The target is an AprI/Inh family metalloprotease inhibitor from an uncultured Sphingomonas species, or possibly one domain of that protein. The site considered here combines the stretch near its N terminus with several loops and the strands beside them, a surface of mixed hydrophobic, polar and charged side chains.

The target's sequence is: MADQSSDLQASLRMAEPSEIAGPRLVIGVNVRCGIRLTLDRIESANGWRVTDSEGCLTTLLPGAIAWRPAPDGIDLAGADGLTVVHFDAEGKGQAPSGAALTLARAE

The binder is a nanobody of 117 residues, with this starting sequence: QVQLQESGGGLVQAGGSLRLSCAASGSISSFNFLGWYRQAPGKQRELVAVIYGGFPYYADSVKGRFTISRDNAKNTVYLQMDSLRPEDTAVYYCNAGEYFYSDDSYWGQGTQVTVSS

This is the structural model for those sequences.
Amino acid sequence: MADQSSDLQASLRMAEPSEIAGPRLVIGVNVRCGIRLTLDRIESANGWRVTDSEGCLTTLLPGAIAWRPAPDGIDLAGADGLTVVHFDAEGKGQAPSGAALTLARAE
Amino acid sequence: QVQLQESGGGLVQAGGSLRLSCAASGSISSFNFLGWYRQAPGKQRELVAVIYGGFPYYADSVKGRFTISRDNAKNTVYLQMDSLRPEDTAVYYCNAGEYFYSDDSYWGQGTQVTVSS
Repeated sequence: MADQSSDLQASLRMAEPSEIAGPRLVIGVNVRCGIRLTLDRIESANGWRVTDSEGCLTTLLPGAIAWRPAPDGIDLAGADGLTVVHFDAEGKGQAPSGAALTLARAE
Repeated sequence: QVQLQESGGGLVQAGGSLRLSCAASGSISSFNFLGWYRQAPGKQRELVAVIYGGFPYYADSVKGRFTISRDNAKNTVYLQMDSLRPEDTAVYYCNAGEYFYSDDSYWGQGTQVTVSS
């Protein structure tokens, strides 16, 4: 029988960063912000760099410099490693201001 | 290395409340995830609640009834369980890890929660 560590590891289901990385849109009221979820590690953020090709993310989600897989979704995180916004499996999230946001694949 | 010890389990009637504590033998301030799982007899262990990157996540079955929290000064993670139901009966396990890509997570020995109807 596999030990308890092996079973417990399987119970916390997160996708690998390489399966998630790529271009995304953050969609809010009157804004569609193109970003890229990169594989460039930022240790202090416990995550990977988000690049903001259109320069809009710093206004929309101040402090969000990194991303990481989360249970049931994707988080954007700040330099201190804390989550700025959590996007669920359907891409729904809420800015710290309370504003509704959607994270979508870029096409 | 960190050792985790759960406490606060017991027998409670349906509709009641319990607060579980998970005391760590060292600092938990750098841990990227801190959480609670449970396992009922004959069932697979399931996620109940986790603080991950400072953000709480809850299983659908407990949303609105359970609240996870942490106290870094006391190196303790809590699970406040309200409106308890018989189906919440399980052994509850504390789980903590420094990095979410690592096999370095730590588990407690578990505390029994029994909810009578």

Residues are numbered sequentially along each chain, without an antibody numbering scheme. Nothing here has been measured: all structures and outcomes are computed predictions. Each step makes a mutation in the template, meaning the best design so far, and compares the variant with it. The first template is the starting nanobody, which has no reliably modelled position on the target.

Following F100Y, in CDR3, the target is predicted to be bound less well than by the template. The mutation adds a hydroxyl to the binder's Phe100, giving the ring a way to form hydrogen bonds. Neither version docks convincingly, however, so no contact can be blamed for the decline. Phe100 stays.

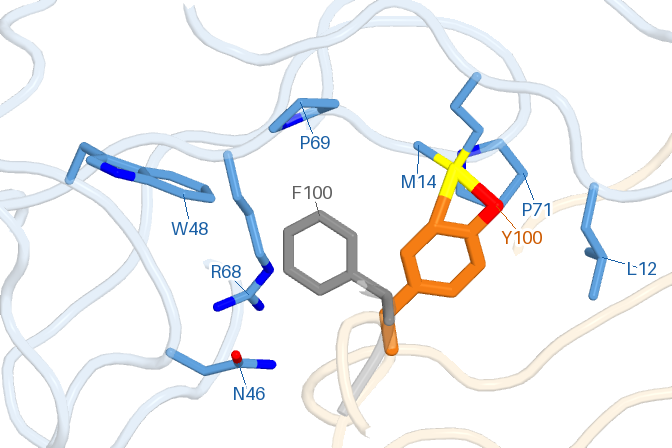
F100Y in close-up, with the old side chain in gray, the new one in orange and the target's residues, including Met14, Asn46 and Trp48, in blue. The close-ups each come from a single predicted structure, whose polar contacts are dashed; the text counts only contacts that most of the models share.

A change is made to the binder's CDR2: Y52V. The predicted outcome for binding is a decline. Valine is short and branched, and has neither the broad ring nor the hydroxyl of Tyr52. That leaves less surface to offer a partner, although with the placement still uncertain this is only a chemical guess. The mutation is dropped.

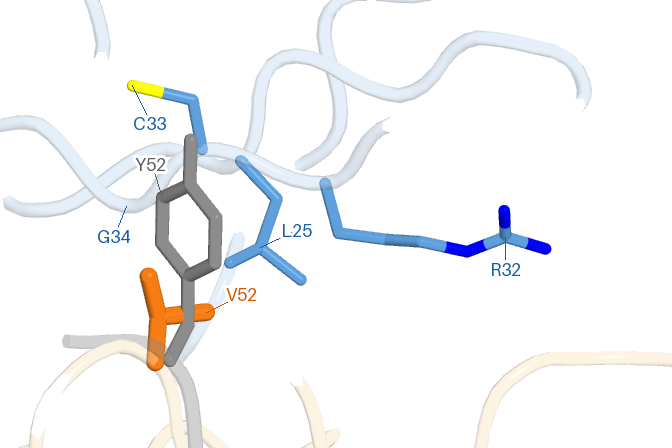
Y52V with the target's Leu25, Arg32, Cys33 and Gly34, the old binder overlaid on the new pose.

As for F100D, the binder ends up binding worse in the model. A large hydrophobic ring in CDR3 gives way to a small, negatively charged group, which is costly to bury without a polar partner. Again there is no trustworthy complex in which to check the idea, and the template is unchanged.

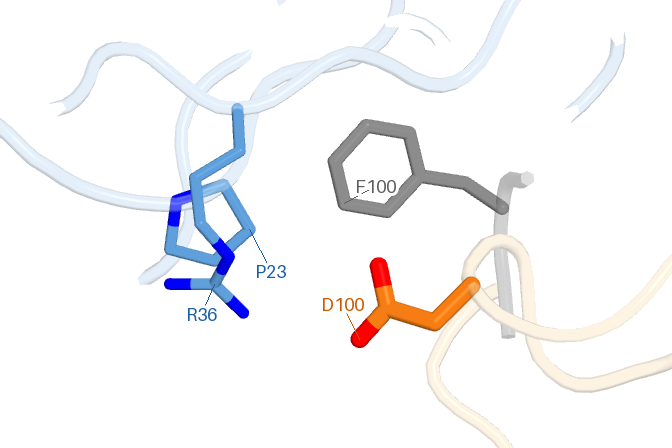
F100D with the target's Pro23 and Arg36, the old binder overlaid on the new pose.

Once G54P is made, the binder is expected to hold the target more loosely than the template does. The binder's Gly54 lies in CDR2, where glycine permits backbone angles that the ring of proline forbids. The loop may need that freedom, but the docking remains too doubtful to tell. Glycine is retained.

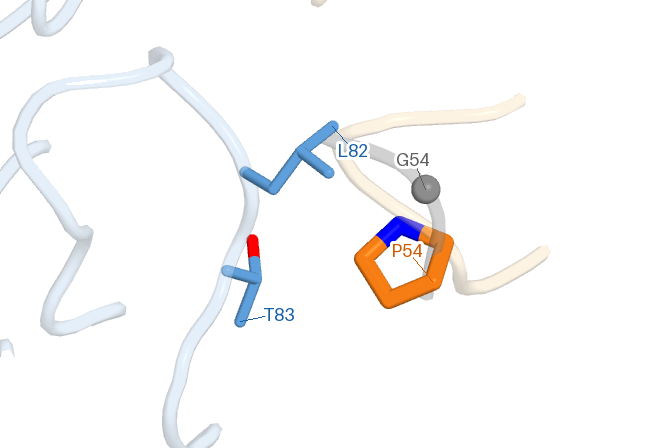
G54P with the target's Leu82 and Thr83.

For F55R, also in CDR2, predicted binding to the target is higher. The nanobody now settles into a credible position, with its new Arg55 lying against the target's His86. Arginine has a long, flexible stem and a flat, charged tip that can rest on a ring while staying partly in water. It may therefore suit this polar spot better than phenylalanine does. The F55R variant becomes the template.

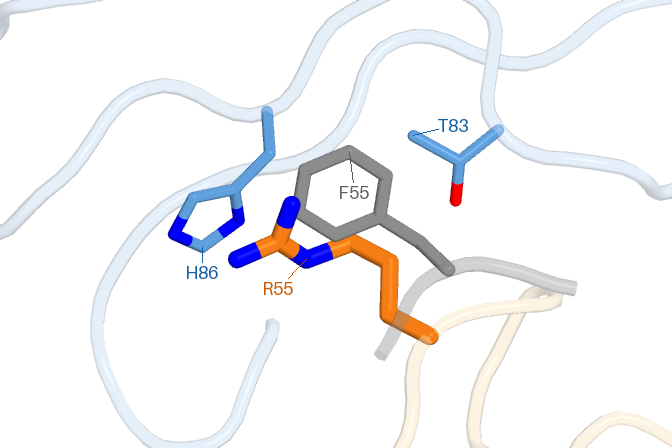
F55R with the target's Thr83 and His86.

Computed binding strength for the A59M variant seems level with the template's. Neither alanine nor methionine at this CDR2 position keeps up any contact with the target, so the longer side chain has nothing evident to add. Nearby, the binder's Tyr57 trades its hydrogen bond to the target's Asp72 for bonds to Asp75 and His86, and the binder's Tyr52 meets the target's Arg68. These rearrangements bring no net benefit, and Ala59 stays.

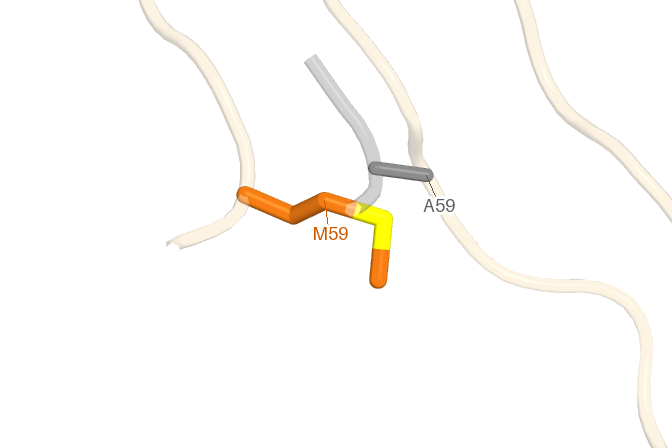
A59M, with no target residue near enough to be drawn.

Following Y52H, the target is predicted to be bound far less well than by the template. The binder's Tyr52 nestles against the target's Met14, Pro69, Ala70 and Pro71, and forms a hydrogen bond to the backbone of Pro69. With histidine there, the model can no longer place the nanobody reliably. The smaller, more polar ring probably cannot both cover this hydrophobic patch and reach the backbone. Valine, tried earlier, also falls short of tyrosine, which is kept.

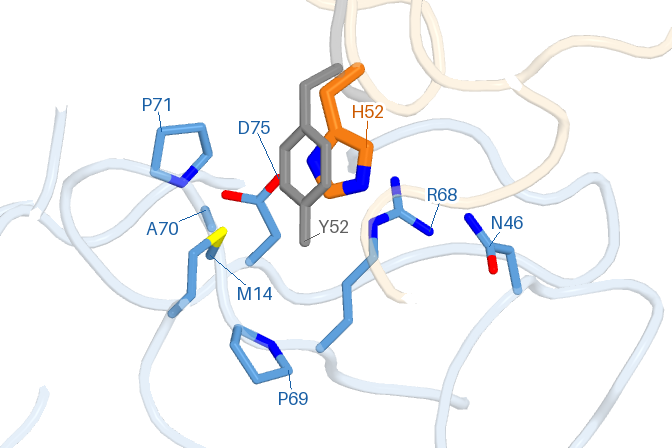
Y52H with target residues including Met14, Pro69, Ala70 and Pro71.

A change is made to the binder's CDR3: Y99F. The modelled outcome for binding is an improvement. Tyr99 rests against the target's Asn46, whereas Phe99, in a shifted pose, lies against the target's Leu8. The binder's Phe100 takes over the contact with Asn46 and leaves the target's Met14. Removing the hydroxyl plausibly makes the ring a better neighbor for leucine, though the shift itself may contribute. The template now carries F55R/Y99F.

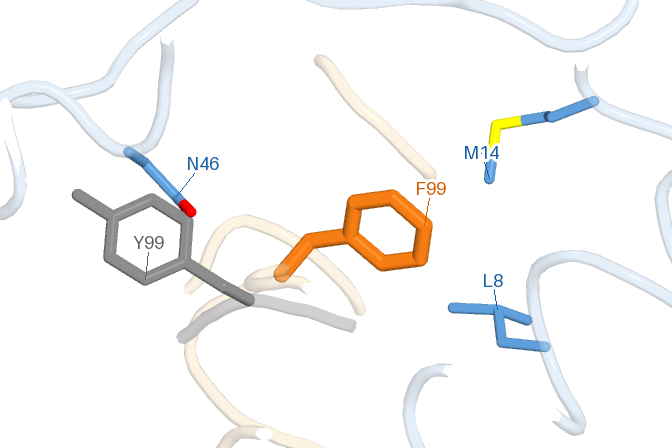
Y99F with the target's Leu8, Met14 and Asn46, the old binder overlaid on the new pose.

As for Y101D, the binder ends up with weaker predicted binding. Tyr101, in CDR3, leans on the target's Trp48, while the aspartate finds no lasting partner. The pose moves too, and the binder's Phe33, Leu47 and Val50 lose their respective contacts with the target's Leu8, Ser11 and Leu12. New contacts form through the binder's Gly53 and Phe100, but apparently do not compensate. A short, charged side chain seems a poor substitute for a ring beside tryptophan, and Tyr101 remains.

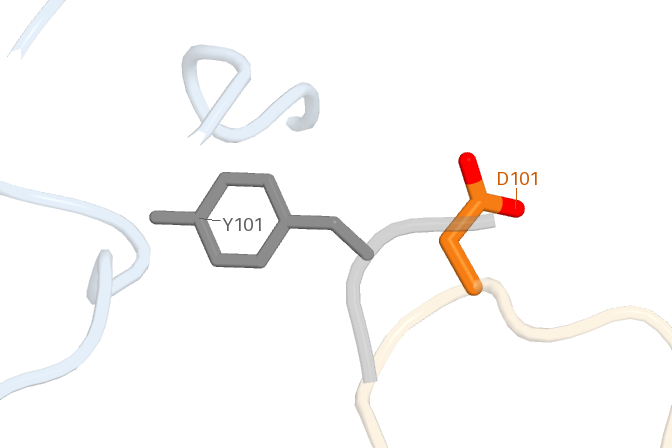
Y101D, with the old binder overlaid on the new pose and no target residue near enough to be drawn.

Once G53R is made, the binder is expected to grip the target more loosely than the template does. Gly53, in CDR2, only grazes the target's Asp75 and Thr83. The arginine reaches the target's His86, already the partner of the binder's Arg55, and the pose shifts. The binder's Val50, Tyr52 and Tyr57 gain contacts, but its hold on the target's Leu8, Ser11 and Leu12 through Phe33, Leu47 and Val50 is lost. Steering another positive charge toward the same histidine may be unfavorable. The mutation is set aside.

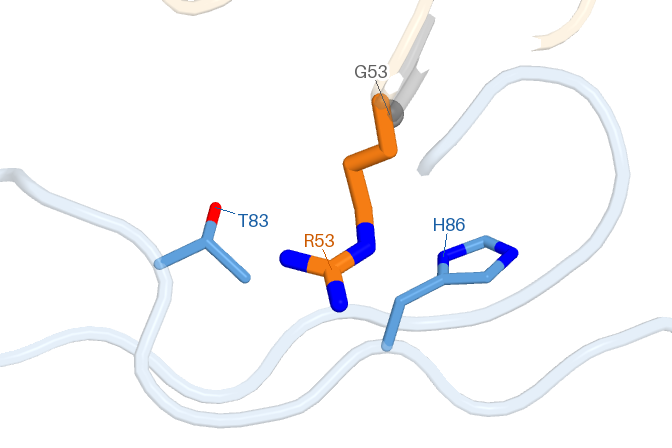
G53R with the target's Thr83 and His86, the old binder overlaid on the new pose.

For S102M, in CDR3, computed binding to the target is lower. The backbone of the binder's Ser102 forms a hydrogen bond to the target's Ser5, whereas methionine merely brushes Gln4. As the pose adjusts, the binder's Tyr57 leaves the target's Asp72 and bonds to His86, while Tyr52 and Gly53 pick up contacts. Methionine has the same backbone groups as serine, so the lost bond probably reflects repositioning around a bulkier side chain. Ser102 is kept.

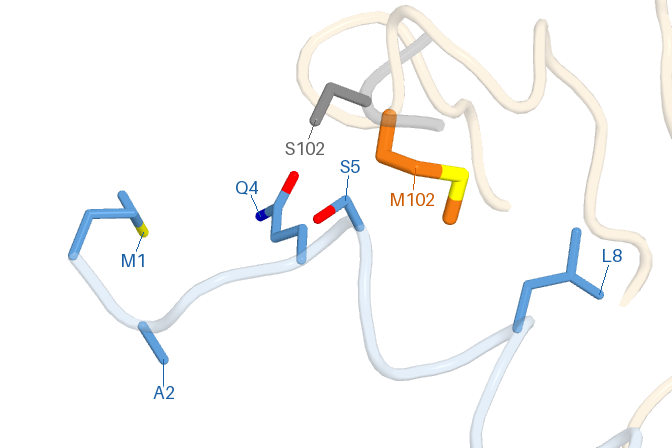
S102M with target residues including Gln4, Ser5 and Leu8.

Predicted binding strength for the Y57F variant seems far below the template's. The binder's Tyr57, in CDR2, lies against the target's Leu12, Pro71 and Asp72, and donates a hydrogen bond to Asp72. Phenylalanine still touches these residues and adds Ala10, but it cannot make the bond, and the nanobody adopts a different pose. The hydroxyl thus appears to help fix the binder's orientation. The same chemical change that helps at position 99 is costly here, so Tyr57 stays.

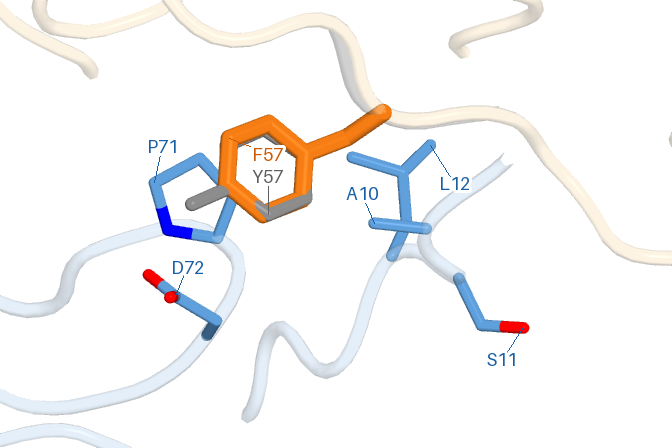
Y57F with the target's Ala10, Ser11, Leu12, Pro71 and Asp72, the old binder overlaid on the new pose.

Following R55I, the target is expected to be bound much more weakly than by the template. The contact between the binder's Arg55 and the target's His86 disappears, along with any dependable docking. Both isoleucine and the original phenylalanine leave the nanobody without a secure position, which suggests that hydrophobic bulk alone is not enough here. Arginine's reach, its charge or both may be what counts, and it is retained.

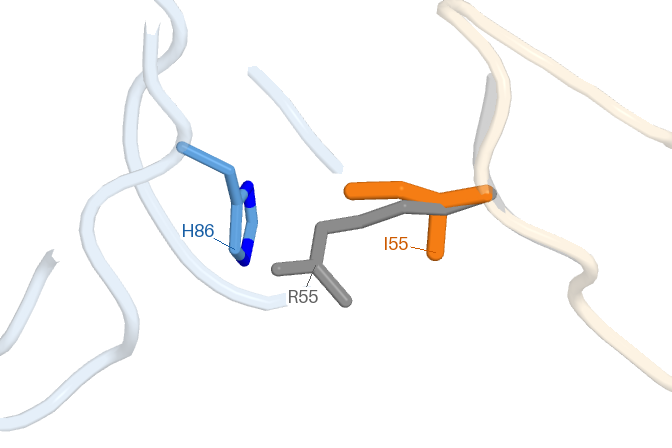
R55I with the target's His86, the variant overlaid on the earlier design's pose.

A change is made to the binder: F100Y, this time on the F55R/Y99F template. The predicted outcome for binding is a large improvement. Phe100 sits against the target's Asn46, and its backbone forms hydrogen bonds to Ser5 and Asn46. In a shifted pose, Tyr100 lies against the target's Met14 instead. The binder's Tyr52 gains a contact with the target's Arg68, Tyr57 meets Ala70, and Gly53 bonds backbone to backbone with Thr83, while the contacts of the binder's Phe33, Leu47 and Val50 with Leu8, Ser11 and Leu12 lapse.

No hydrogen bond from the new hydroxyl explains the gain, which may come from the reseating as a whole. The same mutation is unfavorable in the starting nanobody, so its value evidently depends on the residues around it. The template becomes F55R/Y99F/F100Y.

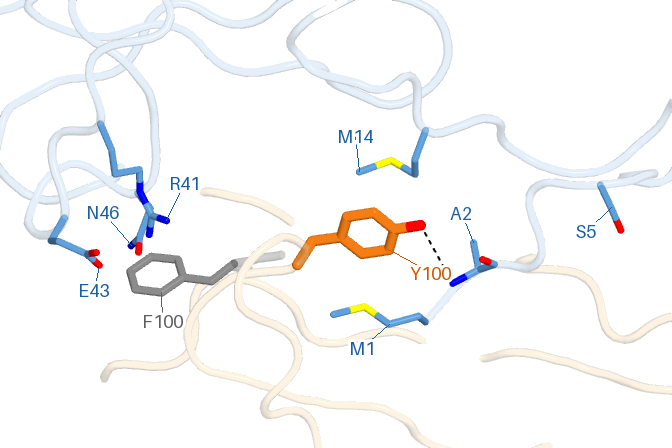
F100Y with target residues including Ser5, Met14, Arg41, Glu43 and Asn46.

As for Y101G, the binder ends up binding far worse in the prediction. In this template, Tyr101 fits against the target's Pro17, Trp48 and Pro69 and forms a hydrogen bond to the backbone of Ala15. Glycine preserves none of this. The binder's Asn32 also loses its bond to the backbone of the target's Gly81, and Phe99 parts from the target's Arg41. Together with the aspartate result, this points to the tyrosine as an anchor for CDR3, and it stays.

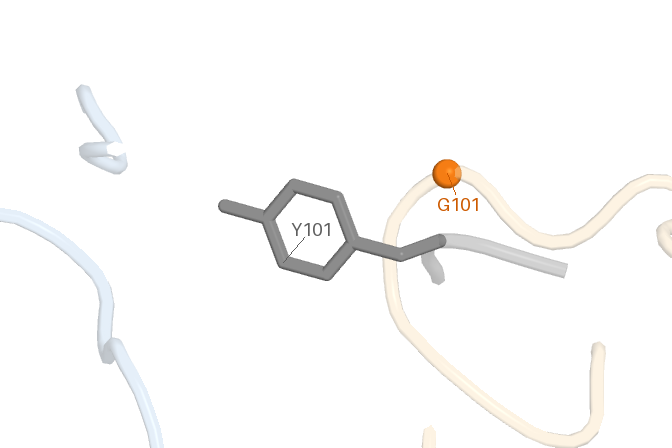
Y101G, with the old binder overlaid on the new pose and no target residue near enough to be drawn.

Once G53W is made, the binder is expected to grip the target more tightly than the template does. Gly53 gives up its backbone bond with the target's Thr83, and the tryptophan spreads across Asn46, Arg68 and Gly81. The pose shifts, bringing the binder's Phe33 and Leu47 onto the target's Met14 and Val50 onto Leu12. The binder's Asn32 loses Asn46 and Gly81, and Tyr52 loses Arg68, so the new ring effectively inherits their partners. A broad aromatic face is well suited to lying against amide and guanidinium groups. That may be why it helps where arginine does not, although the two are tried on different templates. G53W is carried forward.

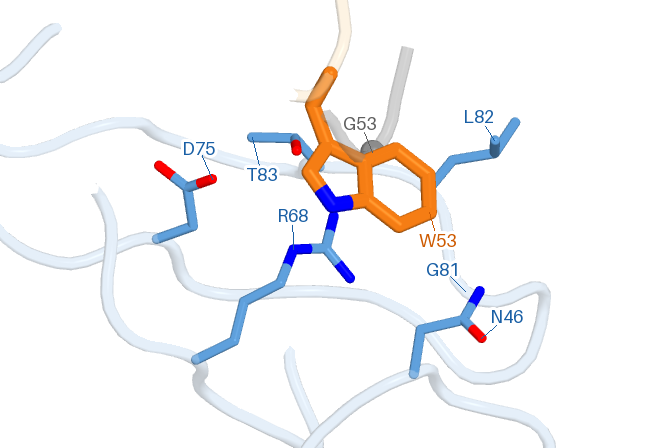
G53W with target residues including Asn46, Arg68, Gly81 and Thr83.

The best design overall is G53W/F55R/Y99F/F100Y. It is predicted to bind far better than the starting nanobody, and its interface is modelled with confidence.

Its sequence is: QVQLQESGGGLVQAGGSLRLSCAASGSISSFNFLGWYRQAPGKQRELVAVIYWGRPYYADSVKGRFTISRDNAKNTVYLQMDSLRPEDTAVYYCNAGEFYYSDDSYWGQGTQVTVSS

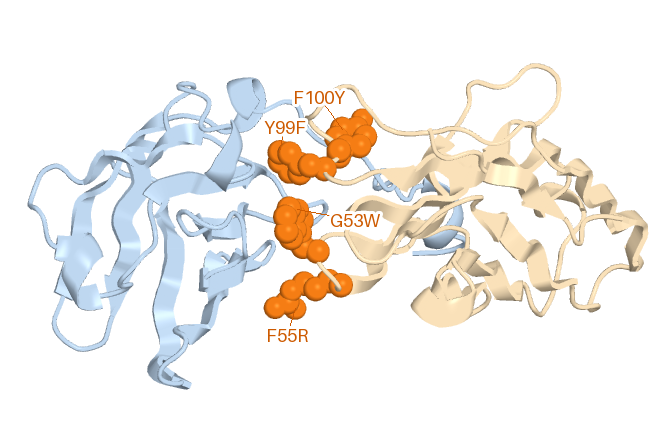
The whole final complex, with the target in pale blue, the binder in pale orange and the side chains that differ from the start as orange spheres.

For this target, the predictions favor a largely aromatic binding surface secured by well-placed hydrogen bonds. Three binder tyrosines appear central: Tyr52 on the target's Met14 and Pro69 to Pro71, Tyr57 bonded to Asp72, and Tyr101 against Pro17, Trp48 and Pro69 with a bond to the Ala15 backbone. Around them, the model prefers arginine at 55 beside the target's His86, tryptophan at 53 over Asn46 and Arg68, and phenylalanine at 99, which ends up against Arg41, Asn46 and Arg68. Tyrosine at 100, on Met14, is favored with Arg55 and Phe99 already present. The binder's Phe33, Leu47 and Val50 complete the cover of the target's Leu12 and Met14, and its small, polar Ser102 bonds to Arg41.

The predictions argue against shrinking the rings at 52 or 101, removing the hydroxyl at 57, or placing a purely hydrophobic residue at 55. They also disfavor arginine at 53, methionine at 102 and, with less structural support, proline at 54 and aspartate at 100. Methionine at 59, away from the target, offers no expected gain.